# Substitutions in a minibinder against a peptidase C39-like protein

The target was a peptidase C39-like domain-containing protein from Desulfovibrionaceae.

Target sequence: MQPFYQGKIDNFCAMYAVLNALQVLFNLGPLQARRIFNRTLSAQAADPEEFSRILEHRTDYTALVDFMLDDVRRHEFPALQVRAPFDANAGSEEVWETLRSCARPPMPLVSVFRFLRIAPPSEKPYVDHWTVGHYMDMEGLHFLDCSLEAGALYCLPYAKLTDAWRPLSREYVVIPPESVRILSHARSFGLPL

Starting binder sequence: HKLEILKEQFPKLIQQLLKLFSKLLEGEIDDEDFEEELKKIIEELKKVLKKIREEEEEEEEEN

All structures and binding effects were predicted by computation, and none was measured.

1. The first design carried Leu17→Glu/Ile42→Gln, and its predicted hold on the target was far looser than that of the starting binder. Leu17, in the binder's first helix, had rested against target Leu41 and Phe51, while Ile42, in the second helix, had met target Ile9 and Leu55. The new design could not be placed reliably on the target. Burying a charge and an amide against hydrocarbon was probably costly, although the two effects could not be separated.

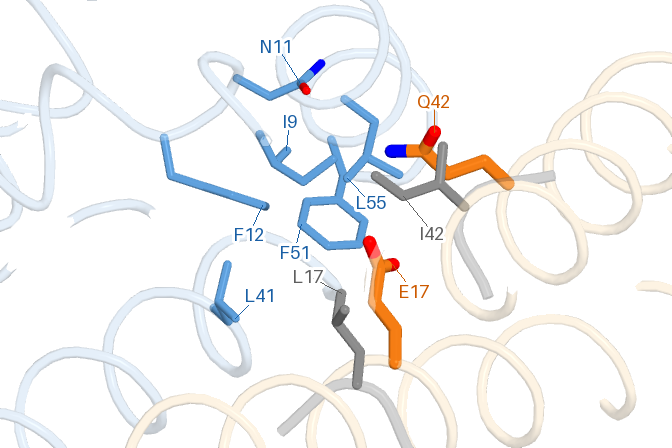
Leu17→Glu/Ile42→Gln near target Ile9, Leu41, Phe51 and Leu55, with old side chains in gray, new ones in orange and target residues in blue. Only one of the repeated predictions is pictured each time, with dashes for its possible hydrogen bonds; only those that persist from model to model count as bonds in the text.

2. With Leu25→Ile/Glu35→Lys installed, the design was predicted to be an inferior binder. In the current lead, still the starting sequence, Leu25 lay against target Arg34, and Glu35 touched target Gly7 and Lys8, hydrogen-bonding to the backbone of the latter. No dependable binding geometry emerged after the change. The isoleucine preserved hydrophobic character, whereas the lysine reversed a charge beside a positive target residue, making it the likelier cause.

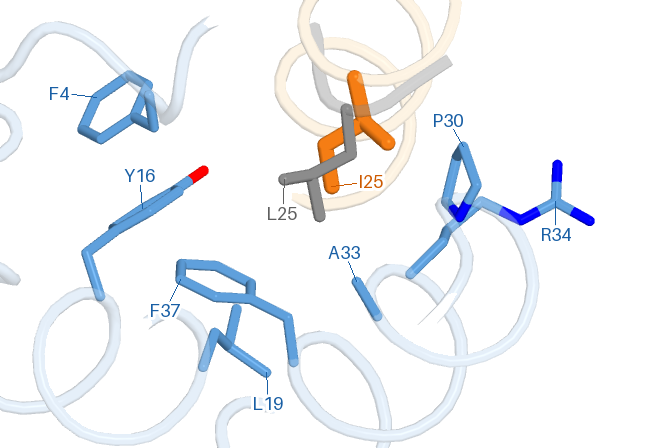
Leu25→Ile with target Tyr16, Ala33, Arg34 and Phe37.

3. In the presence of Phe21→Val/Leu45→Phe, modelled binding appeared diminished. The binder's Phe21 had occupied a largely aromatic pocket formed by target Phe12, Tyr16, Phe37 and Leu41, and its Leu45 had touched target Leu55. Valine may have left the pocket underfilled, or the larger ring at position 45 may have crowded its surroundings. The modelled complex was too uncertain to decide between these readings.

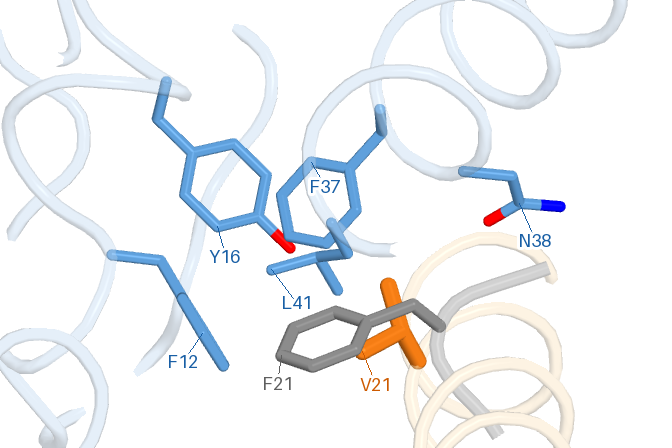
Phe21→Val with target Phe12, Tyr16, Phe37 and Leu41.

4. With Glu35→Gly/Leu45→Glu applied, binding was expected to be reduced. Glycine removed the side chain that had reached target Gly7 and Lys8, and it also tends to destabilize helices. Glutamate put a charge where the binder had offered a nonpolar partner to target Leu55. Either could have accounted for the loss, and the design found no well-defined position on the target.

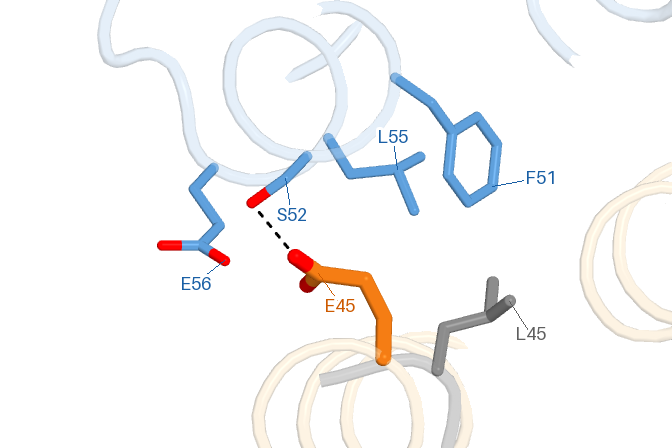
Leu45→Glu with target Phe51, Ser52, Leu55 and Glu56.

5. Phe10→Tyr was tried, and predicted binding rose sharply. The phenylalanine, in the binder's first helix, had contacted target Ala45, Pro48 and Phe51. Tyrosine gave up the contact with Phe51 but kept the other two and formed a hydrogen bond to the backbone of Ala45. The added hydroxyl apparently supplied a directional anchor while the ring continued to cover nonpolar surface. This design became the current lead.

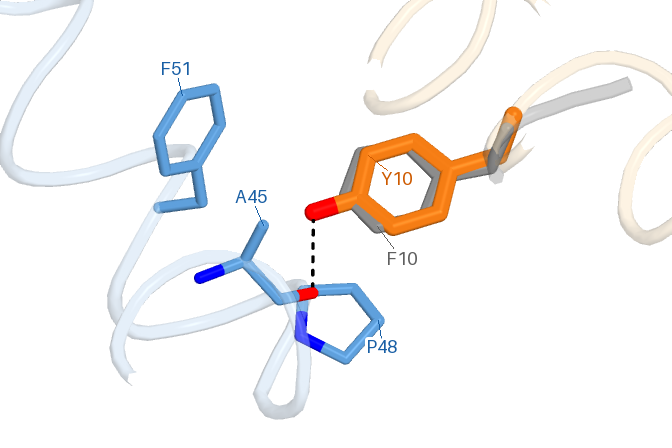
Phe10→Tyr with target Ala45, Pro48 and Phe51.

6. The next change was Leu49→Phe/Arg53→Met, and the computed hold on the target was much looser. Phenylalanine met the same target residues as leucine, Pro48 and Ser52. The binder's Arg53, which had formed a salt bridge with target Glu49 in the starting complex, lay near the like charge of target Arg58 in the current lead; methionine made no lasting contact. Elsewhere, binder Lys46 left target Leu55, the backbone of binder Leu18 lost a hydrogen bond to target Asn38, and binder Glu35 shifted from target Gly7 to Ile9. The binder may have been reseated less favorably, but neither substitution could be singled out.

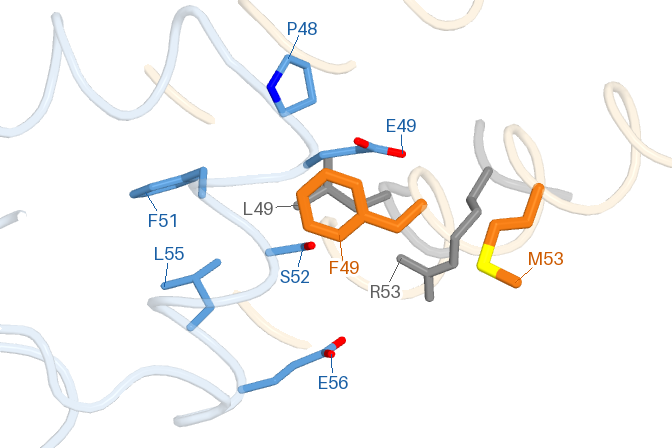
Leu49→Phe/Arg53→Met with target Pro48, Glu49, Ser52 and Leu55.

7. With Tyr10→Glu/Leu18→Arg installed, the model indicated a greatly inferior binder, with no reliable placement on the target. Glutamate removed the ring and hydroxyl that had engaged target Ala45 and Pro48. Arginine replaced a leucine that had fitted against target Asn38 and Leu41. Both put charges on the contact face of the binder's first helix, where shedding their water was probably poorly repaid.

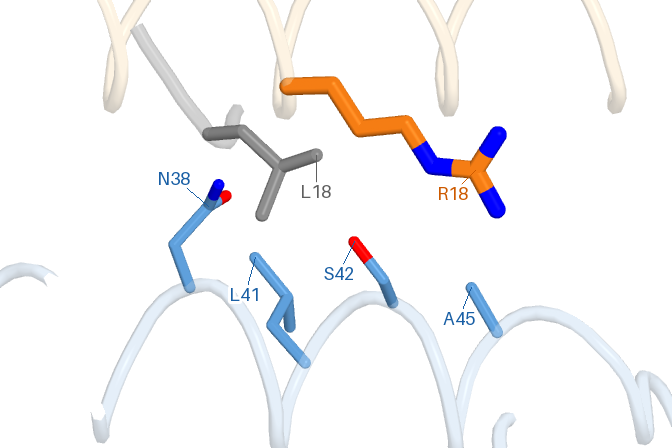
Leu18→Arg with target Asn38, Leu41, Ser42 and Ala45.

8. In the presence of Glu35→Lys alone, predicted binding appeared diminished. The lysine still touched target Lys8, but brought its own positive charge close and lacked the glutamate's hydrogen bond to that residue's backbone. The binder also lost the bond from its Leu18 backbone to target Asn38 and the packing of its Glu26 against target Arg34. The result suggested that a positive side chain was ill suited to this target loop.

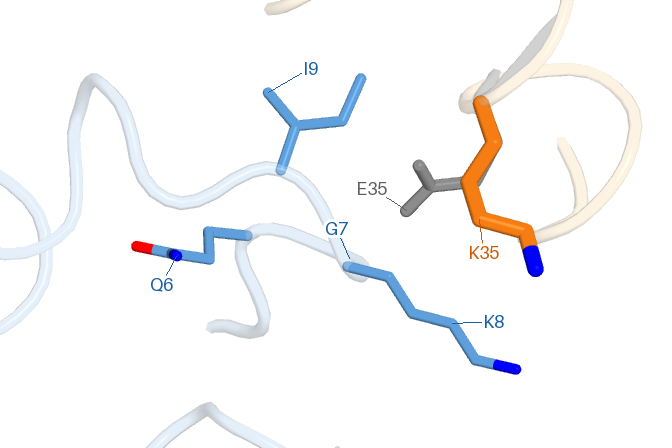
Glu35→Lys with target Gln6, Gly7, Lys8 and Ile9.

9. With Tyr10→Gln applied, computed binding was greatly reduced, and the binder's position became uncertain. Glutamine can donate a hydrogen bond, but it lacks the broad, rigid face that tyrosine had laid against target Ala45 and Pro48. Since phenylalanine had supported a defined complex and tyrosine had improved on it, the ring seemed to be the basic requirement and the hydroxyl a valuable addition.

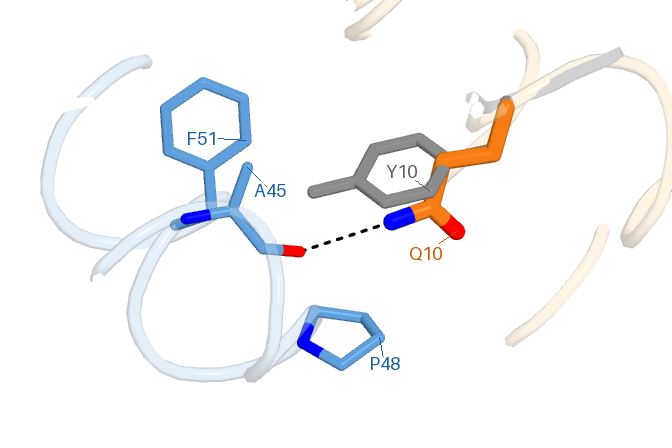
Tyr10→Gln with target Ala45, Pro48 and Phe51.

10. Leu18→Ala was tried, and binding dropped according to the model. The short side chain scarcely reached target Asn38 and Leu41, both of which leucine had contacted. Along the same binder helix, Phe21 lost target Leu41, Leu25 exchanged target Phe37 for Ala33, and Glu26 no longer lay against target Arg34. Leucine's bulk apparently both filled its own site and helped to seat its neighbors.

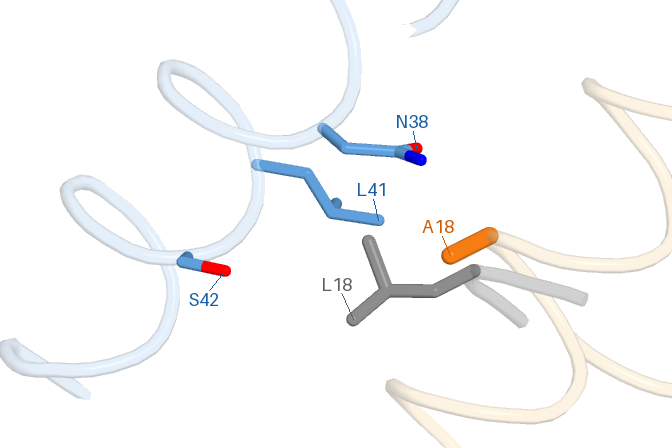
Leu18→Ala with target Asn38, Leu41 and Ser42.

11. The change Asp31→Pro/Leu49→Ile gave a tighter predicted hold on the target. Asp31, at the start of the binder's second helix, had only grazed target Leu148, whereas proline settled against target Tyr5. Isoleucine retained the contacts with target Pro48 and Ser52. In addition, binder Leu24 reached target Gln6 and binder Arg53 regained its salt bridge with target Glu49. Proline often suits the first turn of a helix, and isoleucine may have subtly altered the fit, but their contributions were not separated. Both were carried forward in the current lead.

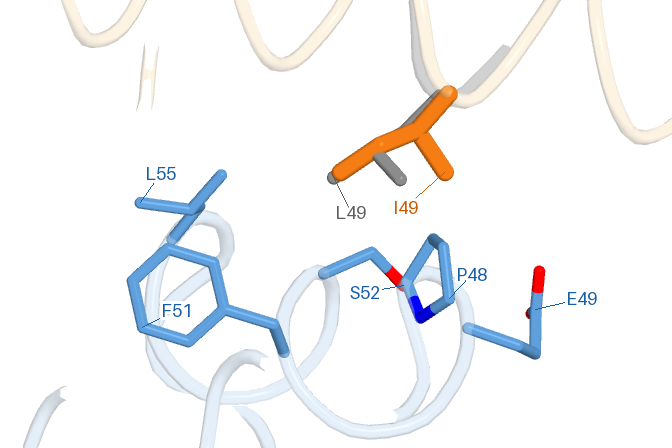
Leu49→Ile with target Pro48, Glu49 and Ser52.

12. With Leu25→Ile installed, the design was predicted to be a roughly equivalent binder. In the current lead, Leu25 touched target Phe4, Arg34 and Phe37. Isoleucine kept these and added target Pro30 and Ala33, yet the wider contact brought no clear benefit, and the substitution was not adopted here. Its neutrality supported the view that lysine had caused the loss in design 2.

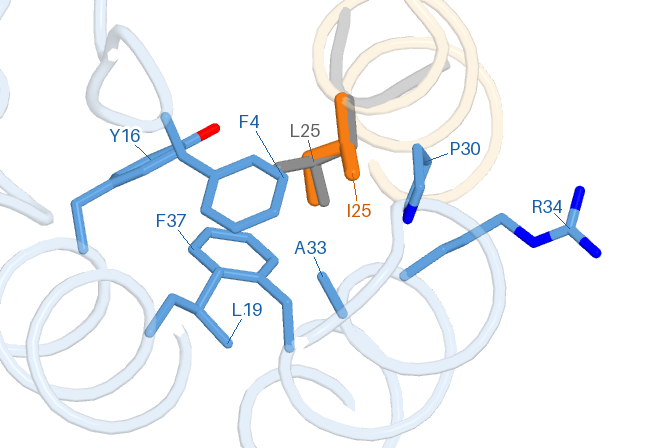
Leu25→Ile with target Phe4, Pro30, Ala33, Arg34 and Phe37.

13. In the presence of Leu25→Phe/Glu35→Leu, modelled binding appeared essentially unaffected. Phenylalanine kept target Arg34 and Phe37, left Phe4, and reached Tyr16, Leu19 and Ala33. Leucine at binder position 35 lay against target Ile9, giving up the glutamate's contacts with Gly7 and Lys8 and its hydrogen bonds to the Lys8 and Ile9 backbone. Binder Leu24 also lost target Gln6. New nonpolar contacts may have offset these losses, so the hydrogen bonds did not seem indispensable. The current lead was retained.

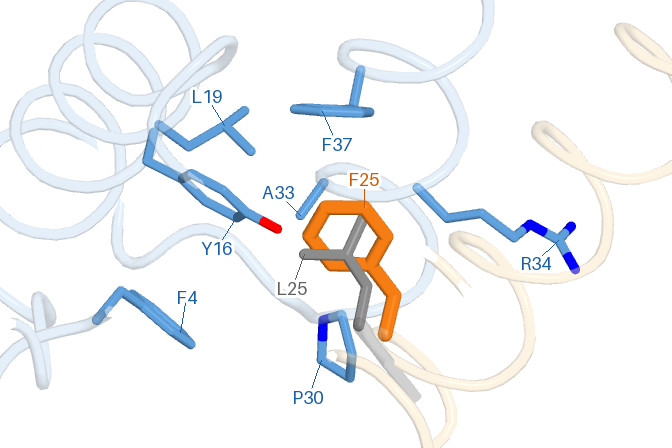
Leu25→Phe with target Tyr16, Leu19, Ala33, Arg34 and Phe37.

14. With Glu35→Lys applied to the current lead, binding was predicted to be reduced. This time the lysine touched only target Ile9, and the hydrogen bonds to the loop backbone were gone. Binder Leu24 moved from target Gln6 to Tyr16, and the Leu18 backbone lost its bond to target Asn38. Because leucine had been tolerated at position 35, albeit alongside another substitution, the positive charge remained a plausible liability even without a close approach to target Lys8.

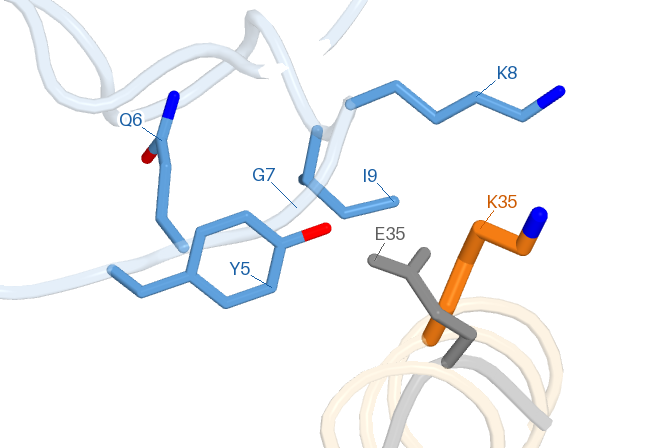
Glu35→Lys with target Tyr5, Gly7, Lys8 and Ile9.

15. Leu38→Met was tried, and computed binding fell. Both side chains, projecting from the binder's second helix, rested against target Ile9, so the contacts did not explain the difference. The more flexible, unbranched methionine may have fitted less snugly or cost more to immobilize.

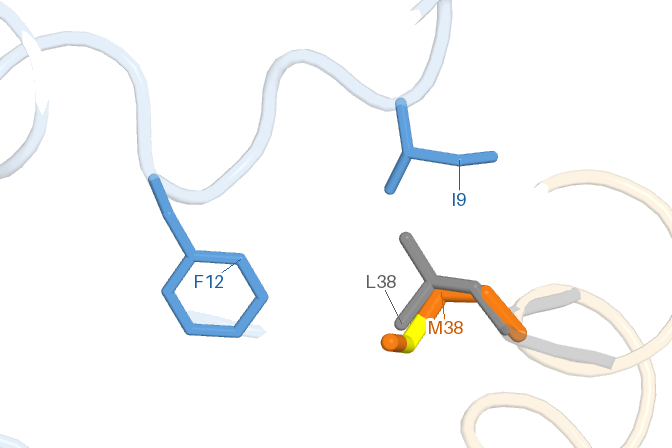
Leu38→Met with target Ile9 and Phe12.

16. The change Phe21→His/Leu25→Ile tightened the predicted hold on the target. Histidine stayed among target Phe12, Tyr16 and Phe37, lost Leu41, and formed a hydrogen bond to Tyr16. Isoleucine kept target Phe4, Arg34 and Phe37 and added Tyr16, Pro30 and Ala33. Binder Leu24 gained target Tyr5 and Tyr16, although the bond from the Leu18 backbone to target Asn38 disappeared. Since Leu25→Ile alone had been neutral, the gain pointed to histidine, possibly in concert with isoleucine. Its ring apparently preserved aromatic packing while satisfying a polar group in the pocket. This design became the current lead.

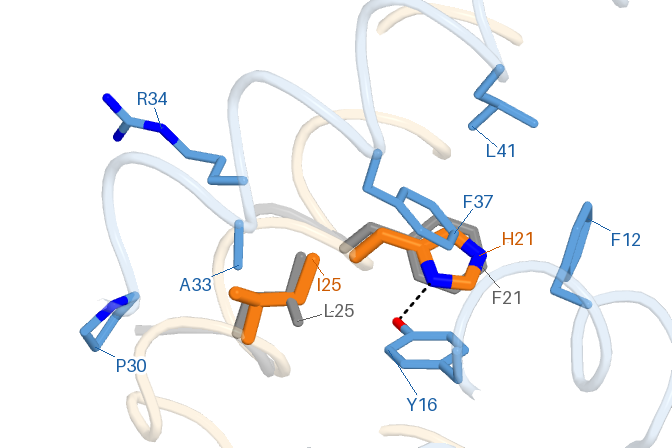
Phe21→His/Leu25→Ile with target Phe12, Tyr16, Arg34 and Phe37.

17. With Leu24→Trp installed, the model indicated an approximately equivalent binder. Leucine had touched target Tyr5, Gln6 and Tyr16. Tryptophan kept Tyr5, hydrogen-bonded to its backbone and reached target Leu148, but left the other two. The binder's Leu18 backbone regained its bond to target Asn38, and its Glu26 met target Leu31. Gains and losses seemed to balance, and the substitution was not adopted.

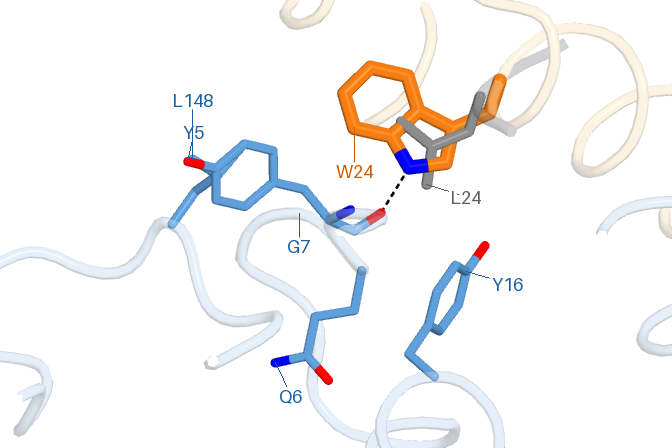
Leu24→Trp with target Tyr5, Gln6, Tyr16 and Leu148.

The best design overall was design 16, which carried Phe10→Tyr/Phe21→His/Leu25→Ile/Asp31→Pro/Leu49→Ile. It was predicted to bind far better than the starting sequence, through a confidently modelled interface.

Final binder sequence: HKLEILKEQYPKLIQQLLKLHSKLIEGEIDPEDFEEELKKIIEELKKVIKKIREEEEEEEEEN

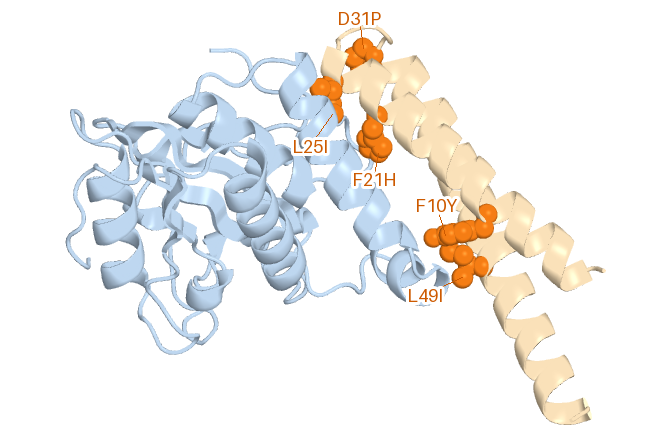
The final complex, with the target in pale blue, the binder in pale orange and the side chains that differ from the start as orange spheres.

The predictions favored a largely nonpolar binding face with two rings able to form hydrogen bonds: tyrosine at binder position 10, against target Ala45 and Pro48, and histidine at 21, among target Phe12, Tyr16 and Phe37. Between them, binder Ile14, Leu17 and Leu18 covered target Leu41, Ala45 and Phe51. On the second helix, leucine was preferred to methionine at 38 against target Ile9, while binder Ile42 and Leu45 met target Leu55. Pro31 and Ile49 were favored as a pair, and binder positions 24 and 25 accepted larger hydrophobic side chains without clear gain.

Polar contacts bordered this face: binder Glu26 with target Arg34, binder Ser22 with target Asn38, binder Glu35 with the target Lys8 backbone, and binder Arg53 with target Glu49. Of these, the Ser22 and Glu26 contacts went untested, and that of Glu35 seemed replaceable by nonpolar packing. The predictions argued against losing the ring at binder position 10, shortening Leu18 or placing lysine at 35. On the less specific evidence of paired substitutions, they also disfavored charged or amide side chains on the hydrophobic face, valine at 21 with phenylalanine at 45, and phenylalanine at 49 with methionine at 53.